The starting design is a nanobody against a MIP18 family-like domain-containing protein, modelled with its three CDR loops and part of its framework lying across a largely helical surface.

Target: MKPTSENQMEELKGLIMTALEQVIDPELNIDIVNLGLVYAIELVDENRCVIKLTLTTMGCPLADTITNDIMTAMQSIPEITSTEVKLVWYPAWDTSRMSRYARIALGVR

Starting nanobody: QWQLVESGGGLVQAGGSLRLSCTASGFPVSGNTMGWYRQTAGNEREWVAFIHLRGSTSYADSVKGRFTISRDNAKNTVYLQMNSLKPEDTAVYYCAAIDLRGRLERHWGQGTPVTVSS

Modelled complex:
Amino acid sequence: MKPTSENQMEELKGLIMTALEQVIDPELNIDIVNLGLVYAIELVDENRCVIKLTLTTMGCPLADTITNDIMTAMQSIPEITSTEVKLVWYPAWDTSRMSRYARIALGVR
Amino acid sequence: QWQLVESGGGLVQAGGSLRLSCTASGFPVSGNTMGWYRQTAGNEREWVAFIHLRGSTSYADSVKGRFTISRDNAKNTVYLQMNSLKPEDTAVYYCAAIDLRGRLERHWGQGTPVTVSS
Repeated sequence: MKPTSENQMEELKGLIMTALEQVIDPELNIDIVNLGLVYAIELVDENRCVIKLTLTTMGCPLADTITNDIMTAMQSIPEITSTEVKLVWYPAWDTSRMSRYARIALGVR
Repeated sequence: QWQLVESGGGLVQAGGSLRLSCTASGFPVSGNTMGWYRQTAGNEREWVAFIHLRGSTSYADSVKGRFTISRDNAKNTVYLQMNSLKPEDTAVYYCAAIDLRGRLERHWGQGTPVTVSS
């Protein structure tokens, strides 16, 4: 059993963010990372990942599509053997969570 | 063929600054997550920073607030601005490209040495 160092865990979360940038919100045509929809990436037992995801609209019909795309993207990370996506609604999403790239792309101040 | 060439390393006194450059050929930096790693003798490469596809950035806690990763898409170049340097930052610095075509494989440069004297 090899414990993962703090730096290796930080790097792995960064690689997960890279993979999640492949997941595009099809209404906004911006990835879920830059939209600020990924509230948390939690690593459990060094190979299990819980992704806390929000959506801009409660009851969004795209929830299953985005969740499935996340599961596909996570397959590119061999260190992660299971991924769970949890939809969360608190705190409520607003445009302040968007990156500068996303705010410019969508014309938000 | 993907190639990465680092430059800008050297000797600097503690508290000083240095800017590293990484020029890519064979692919656009704008289409990939780019990163910096560093390595001291006898140790594994340590992650330092990523700049992600659309410009968000991630940093190791040990450098957060002191180092800034950026890119210039027109020059196909990624930078690491290193401020408030400490002797502990002494390492060979490597640029990396993260290949997004399904595997997140790292492509490495040859490295540029940085020495921070006390």

All structures and binding effects here come from computation rather than measurement. Residues are numbered sequentially along each chain, not by an antibody scheme.

The binder's Phe50 rests on target Glu11, Gly14 and Leu15. Binder Thr33 and His52 hydrogen-bond to target Thr18, while binder Tyr37 and Arg106 meet target Glu11 with a hydrogen bond and a salt bridge, respectively. Each candidate is made from and compared with the current lead, initially this design.

## Candidate 1: F50E

What does F50E do in CDR2?

Prediction: Binding is greatly reduced. No reliable bound arrangement emerges. Glutamate probably gives up the ring's packing against target Gly14 and Leu15 while bringing a repelling charge toward target Glu11.

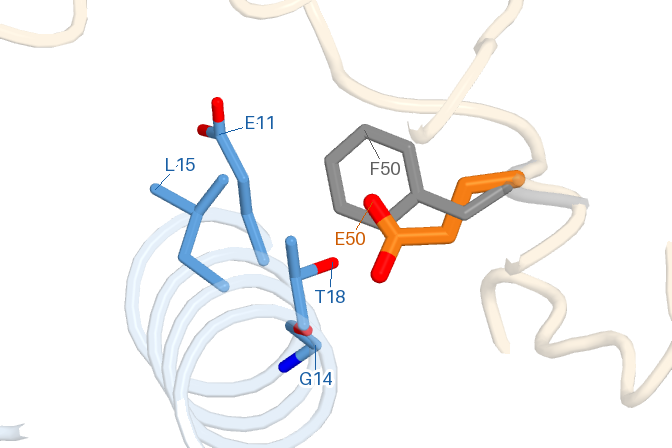
F50E overlaid on the earlier pose, with the old side chain gray, the new one orange, and target Glu11, Gly14, Leu15 and Thr18 blue. In every panel, a dashed line is a polar contact in that particular model; the text follows the consensus of the predictions, so the two can differ.

## Candidate 2: R103L

How does R103L fare in CDR3?

Prediction: Binding is improved. Arginine only grazes target Ser76, whereas leucine settles against target Ser76 and Pro78, suggesting that a compact nonpolar group fits better here. Binder Leu100 also gains contact with target Ala19, though binder Leu53 loses its backbone hydrogen bond to target Glu21. This becomes the current lead.

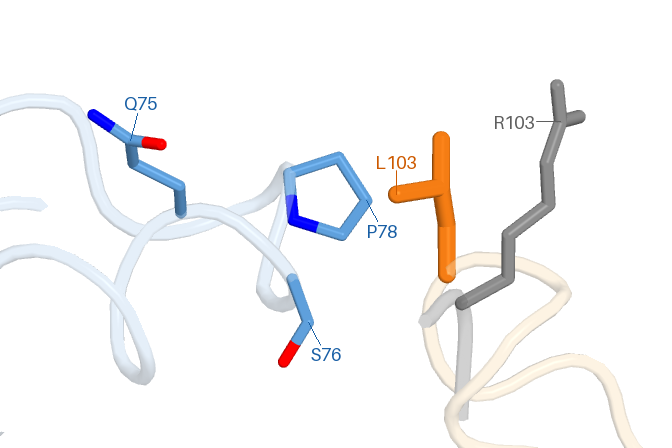
R103L beside target Gln75, Ser76 and Pro78.

## Candidate 3: I98V+L104V

What if I98V+L104V shortens two CDR3 side chains?

Prediction: The pair is expected to bind much worse. Both original residues touch target Leu15, and binder Leu104 also reaches target Ile77. With valines, the nanobody cannot be placed confidently. They may be too short to cover this hydrophobic patch, but their effects cannot be separated.

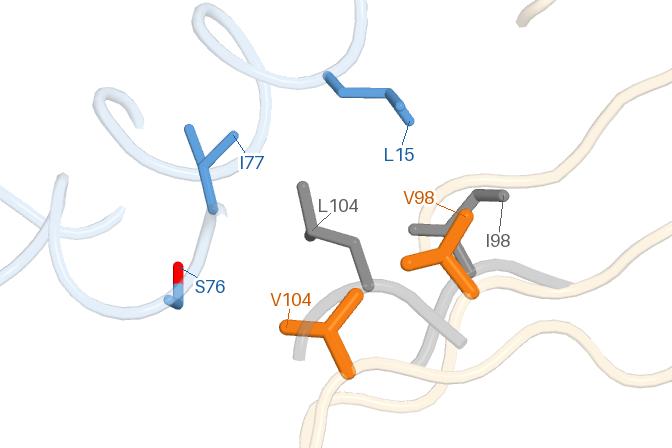
I98V+L104V overlaid on the earlier pose, near target Leu15, Ser76 and Ile77.

## Candidate 4: L100D

What comes of adding a charge with L100D?

Prediction: The change is predicted to improve binding. Leucine lies against target Thr18, Ala19 and Gln22, while aspartate merely brushes the last of these. Binder Leu104 picks up target Thr18, but the contacts do not clearly explain the gain. L100D is carried forward.

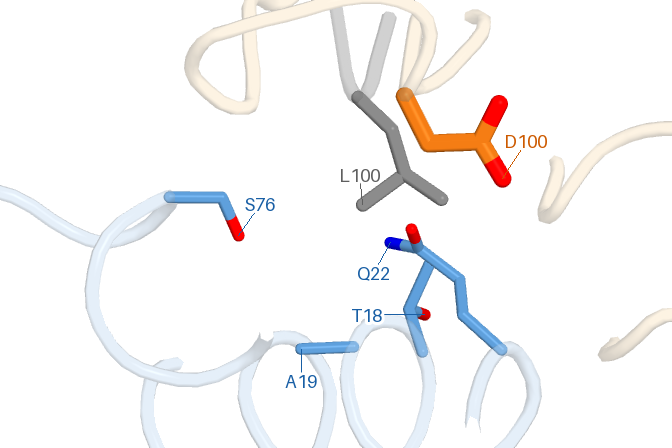
L100D with target Thr18, Ala19, Gln22 and Ser76.

## Candidate 5: F50N

How does a neutral amide, F50N, compare with the ring?

Prediction: There is a large predicted loss. Phenylalanine's packing on target Glu11, Gly14 and Leu15 dwindles to a faint touch on that leucine. A salt bridge gained between binder Arg54 and target Asp31 does not compensate. Since asparagine is uncharged, losing the ring seems costly in itself.

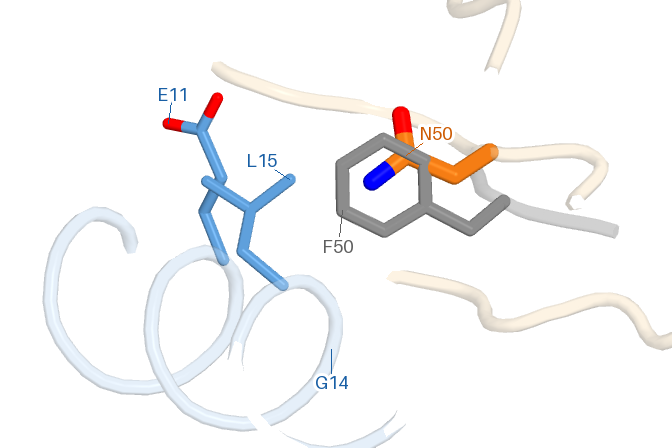
F50N facing target Glu11, Gly14 and Leu15.

## Candidate 6: R54F

What happens when R54F trades charge for a ring in CDR2?

Prediction: Binding is essentially unchanged. Phenylalanine keeps arginine's packing against target Asn34 and Tyr101 but cannot hydrogen-bond to the latter, so that bond appears dispensable. The current lead keeps Arg54.

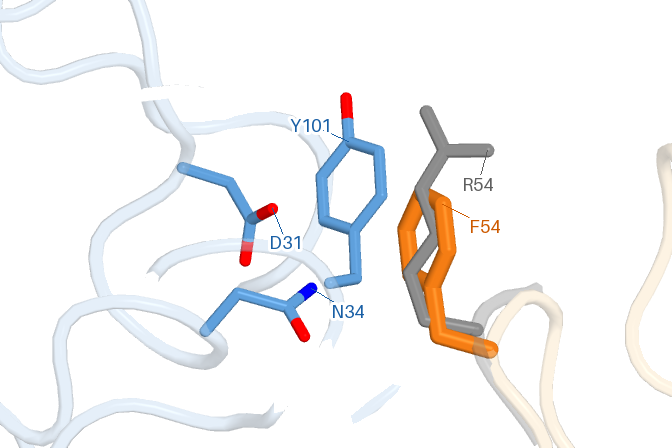
R54F near target Asp31, Asn34 and Tyr101.

## Candidate 7: R54Y

Does a ring with a hydroxyl, R54Y, behave differently?

Prediction: Binding again stays about level. Tyrosine leans on target Asn34 and Tyr101 as arginine does, without reproducing its hydrogen bond. The change is not kept.

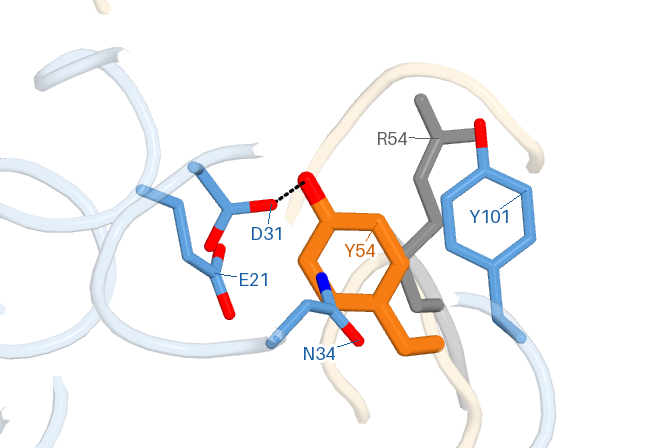
R54Y among target Glu21, Asp31, Asn34 and Tyr101.

## Candidate 8: H52Y+R54K

What does the CDR2 pair H52Y+R54K do?

Prediction: This candidate is predicted to bind better. Binder Tyr52 retains target Gly14 and Met17 but drops histidine's contacts with target Thr18 and Glu21. Binder Lys54 rests on target Asn34 and Tyr101 without arginine's hydrogen bond.

Elsewhere, hydrogen bonds form from binder Glu44 to target Gln8 and from the binder's Leu53 backbone to target Glu21, perhaps reflecting better overall seating. Neither change can be credited alone, and both enter the current lead.

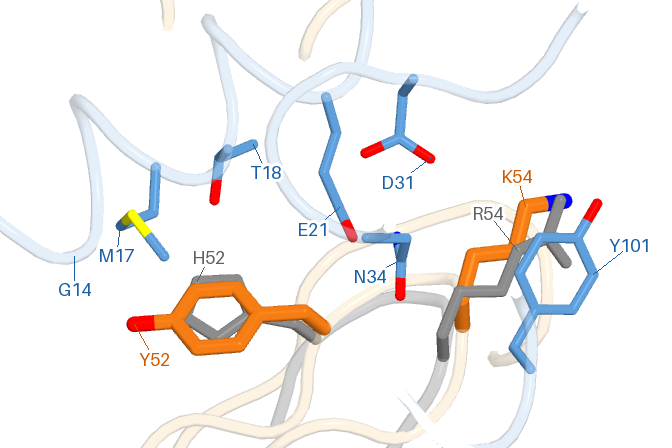
H52Y+R54K with target Gly14, Met17, Thr18, Glu21, Asn34 and Tyr101.

## Candidate 9: D100L

What if D100L restores the original leucine?

Prediction: Binding is about the same. Leucine regains target Thr18 and Ala19 in place of aspartate's glancing contact with target Gln22. Aspartate's earlier advantage may therefore depend on the surrounding sequence. Binder Asp100 stays.

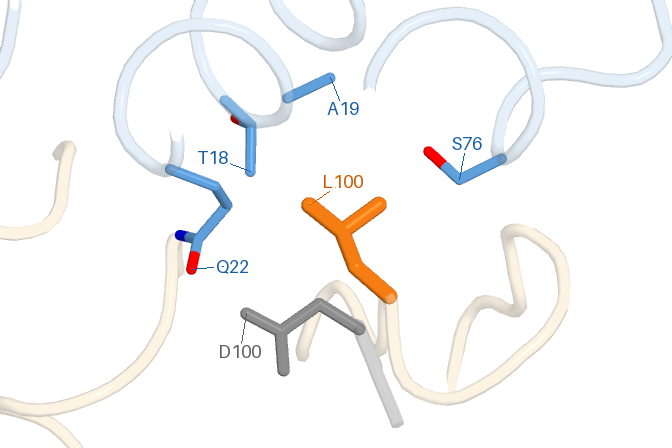
D100L beside target Thr18, Ala19, Gln22 and Ser76.

## Candidate 10: K54N

How does the shorter side chain of K54N fare?

Prediction: Binding is reduced. Lysine lies against target Asn34 and Tyr101, whereas asparagine only skims target Glu21, Val33, Asn34 and Ser99. It probably lacks the reach to pack against the target's tyrosine.

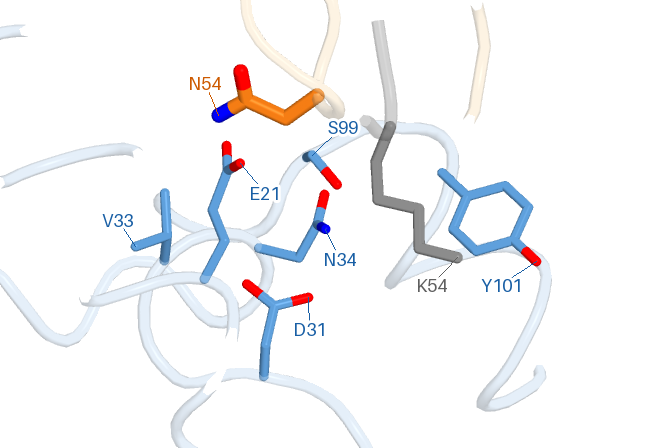
K54N among target Glu21, Val33, Asn34, Ser99 and Tyr101.

## Candidate 11: L53N

What follows from making the neighboring position polar with L53N?

Prediction: No clear gain or loss is expected. Leucine's backbone hydrogen bond to target Glu21 gives way to a light touch, suggesting that neither the bond nor the leucine is essential. The current lead stands.

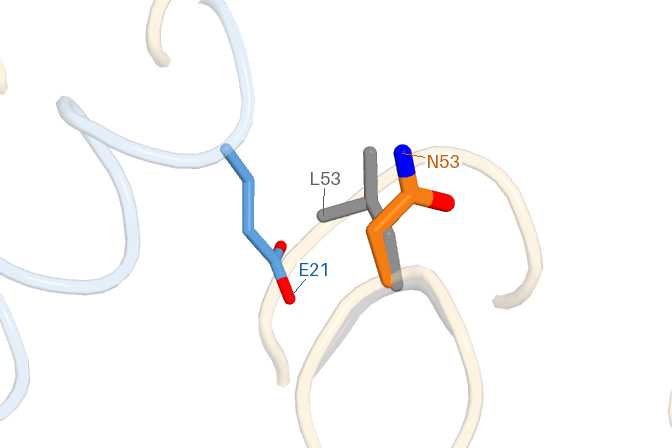
L53N next to target Glu21.

## Candidate 12: K54M

Can methionine stand in for lysine in K54M?

Prediction: The change is predicted to impair binding severely. Methionine contacts target Asn34 and Tyr101 just as lysine does, though binder Glu44 loses its hydrogen bond to target Gln8. The local contacts do not explain the drop, and lost charge is a doubtful cause because uncharged rings matched arginine here.

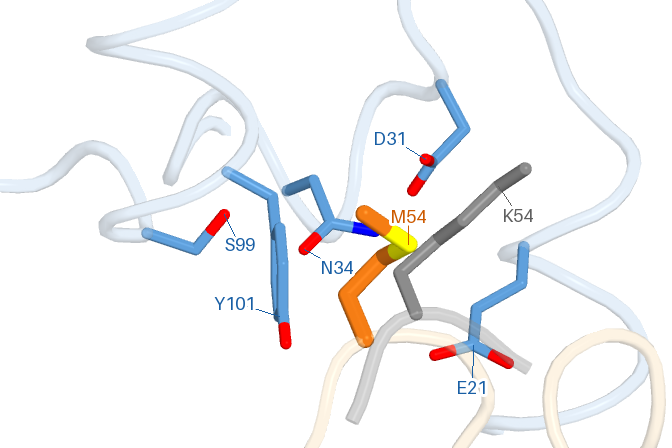
K54M with target Glu21, Asp31, Asn34, Ser99 and Tyr101.

## Candidate 13: Y52F+G102V

What is the effect of Y52F+G102V, spanning CDR2 and CDR3?

Prediction: Binding is sharply reduced. In the current lead, Tyr52 covers target Gly14 and Met17, and Gly102 just reaches target Ser76. The candidate has no dependable pose. Valine might crowd or strain a loop that relies on glycine's flexibility, but the missing hydroxyl could also matter.

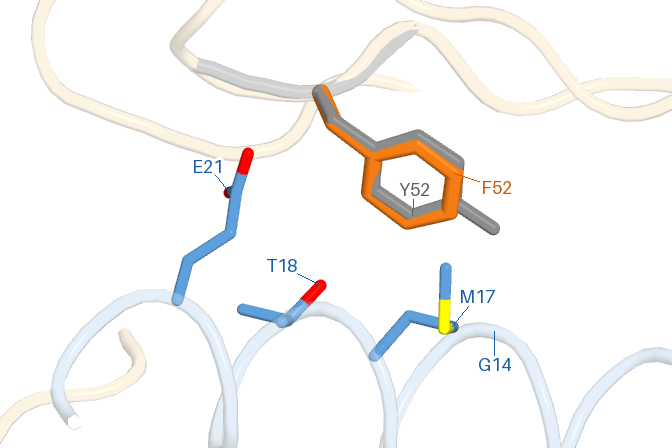
Y52F overlaid on the earlier pose, near target Gly14, Met17, Thr18 and Glu21.

## Candidate 14: K54Y

How does tyrosine compare with lysine in K54Y?

Prediction: Binding is effectively unchanged. Both side chains sit against target Asn34 and Tyr101, a further sign that positive charge is optional here. Binder Lys54 remains.

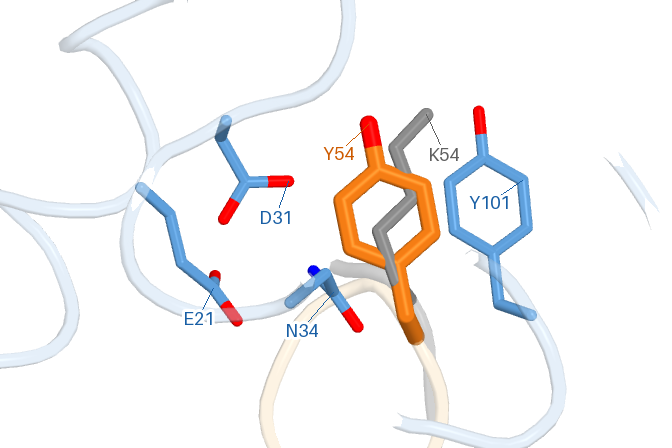
K54Y beside target Glu21, Asp31, Asn34 and Tyr101.

## Candidate 15: L53I

Does moving a side-chain branch with L53I matter?

Prediction: The candidate is predicted to bind far worse. The nanobody shifts on the target, and instead of a backbone hydrogen bond to target Glu21, the residue makes only marginal contact with target Glu11. Since asparagine is tolerated, branching next to the backbone may be what disturbs the loop.

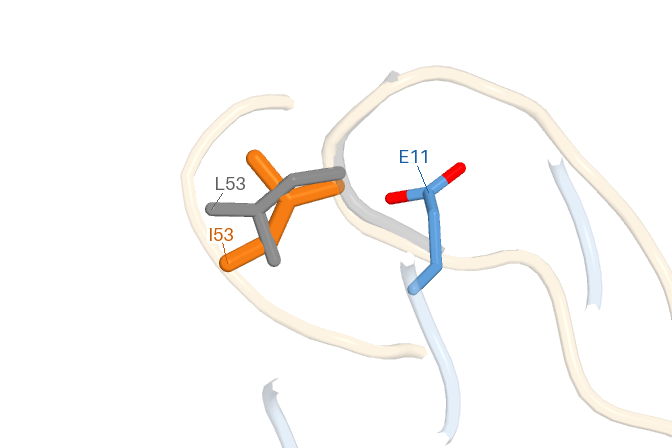
L53I near target Glu11, with the old binder overlaid on the new pose.

## Candidate 16: T33V

What happens when T33V swaps a hydroxyl for a methyl in CDR1?

Prediction: A large loss of binding is expected. Threonine both packs against and hydrogen-bonds to target Thr18, and with valine no convincing pose is found. The two side chains are similar in shape, which points to the hydrogen bond as the important feature.

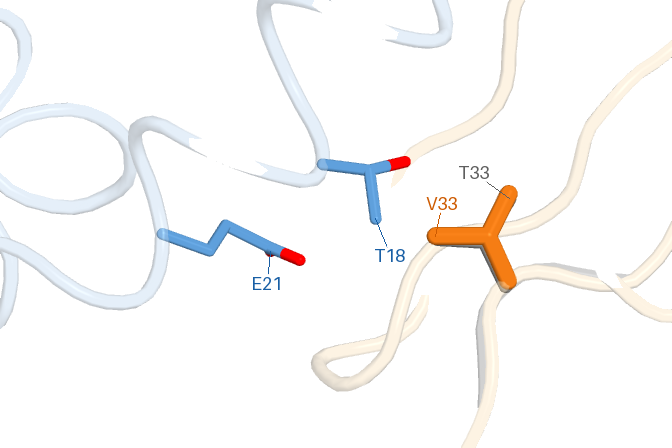
T33V overlaid on the earlier pose, beside target Thr18 and Glu21.

## Candidate 17: F50Y

What does adding a hydroxyl through F50Y do?

Prediction: Binding holds roughly steady. Tyrosine keeps target Glu11 and Gly14 but loses target Leu15, while binder Glu44 and Glu46 gain contact with target Pro3. An aromatic ring seems to be the main requirement. The current lead retains Phe50.

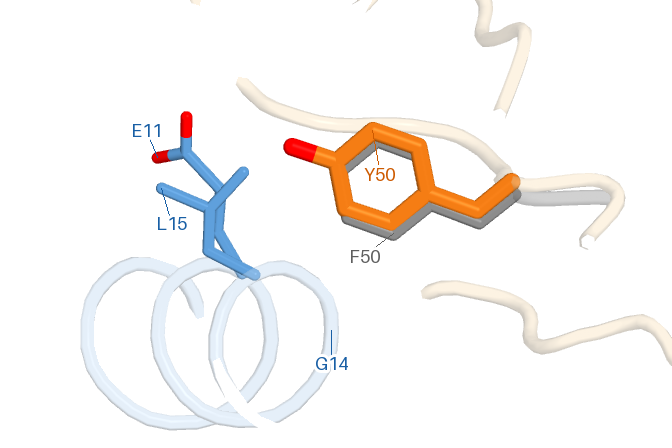
F50Y facing target Glu11, Gly14 and Leu15.

## Candidate 18: S56E+L104S

How does the nanobody respond to S56E+L104S?

Prediction: The pair is predicted to impair binding greatly. Binder Ser104 preserves the backbone hydrogen bond with target Ser76 but sheds leucine's packing on target Leu15, Thr18, Ser76 and Ile77. Binder position 56 stays peripheral, grazing target Ser99 and Arg100 rather than Asn34 and Ser99, and binder Leu53 loses its bond to target Glu21. Lost hydrophobic packing is a plausible cause, though neither change is tested alone.

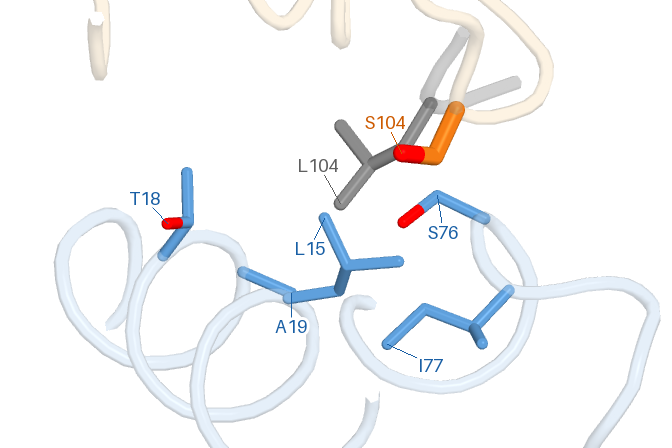
L104S with target Leu15, Thr18, Ala19, Ser76 and Ile77.

## Candidate 19: F50Y+I98T

What results from the combination F50Y+I98T?

Prediction: Binding is much reduced. Binder Phe50 and Ile98 both contact target Leu15, and their replacements yield no trustworthy pose. F50Y alone is neutral, which implicates I98T, by itself or together with the tyrosine. A smaller, polar threonine probably suits the target's leucine poorly.

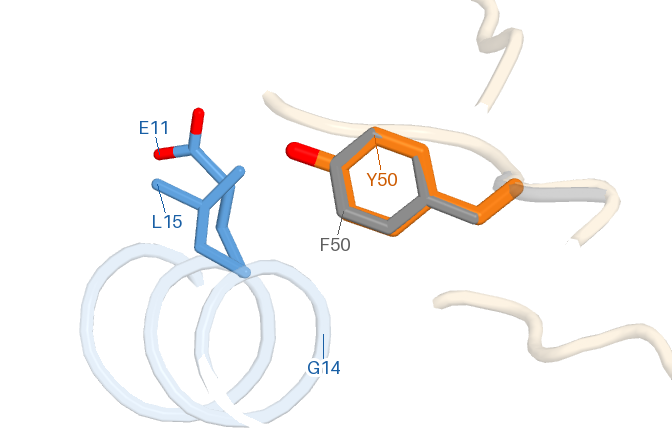
F50Y overlaid on the earlier pose, near target Glu11, Gly14 and Leu15.

## What this target wants

The best design is candidate 8, which carries H52Y+R54K+L100D+R103L and is predicted to bind far better than the start, with a confidently modelled interface.

Final nanobody: QWQLVESGGGLVQAGGSLRLSCTASGFPVSGNTMGWYRQTAGNEREWVAFIYLKGSTSYADSVKGRFTISRDNAKNTVYLQMNSLKPEDTAVYYCAAIDDRGLLERHWGQGTPVTVSS

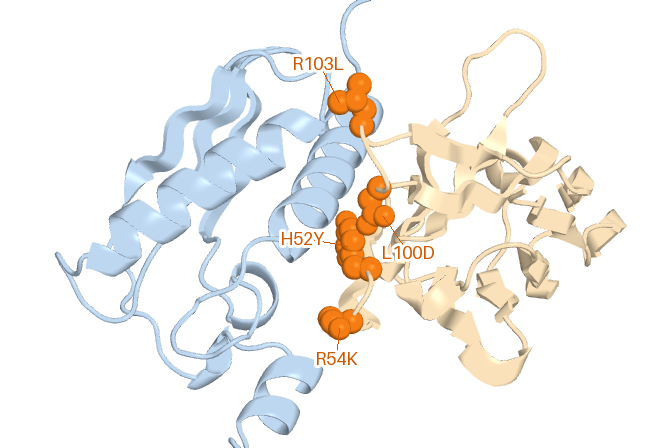
The final complex, with the target pale blue, the binder pale orange and side chains that differ from the start as orange spheres.

The predictions favor a nonpolar core over target Gly14, Leu15 and Ile77: an aromatic ring at binder position 50, with full-sized aliphatic side chains at 98 and 104. Leucine at binder position 103 extends the packing to target Ser76. Among polar contacts, they favor keeping the hydroxyl of binder Thr33 for target Thr18. Binder Tyr37 and Arg106 still engage target Glu11, though neither is varied.

In the binder's CDR2, Tyr52 and Lys54 are favored as a pair, and tyrosine serves about as well at 54 against target Asn34 and Tyr101. Binder position 100 accepts aspartate or leucine in the final setting, and 53 accepts leucine or asparagine.

The predictions argue against glutamate or asparagine at binder position 50, valine at 33, isoleucine at 53, asparagine or methionine at 54, and the Y52F+G102V pair. Every candidate that shrinks binder Ile98 or Leu104 shows a large predicted loss, so the safer choice is to keep target Leu15 well covered.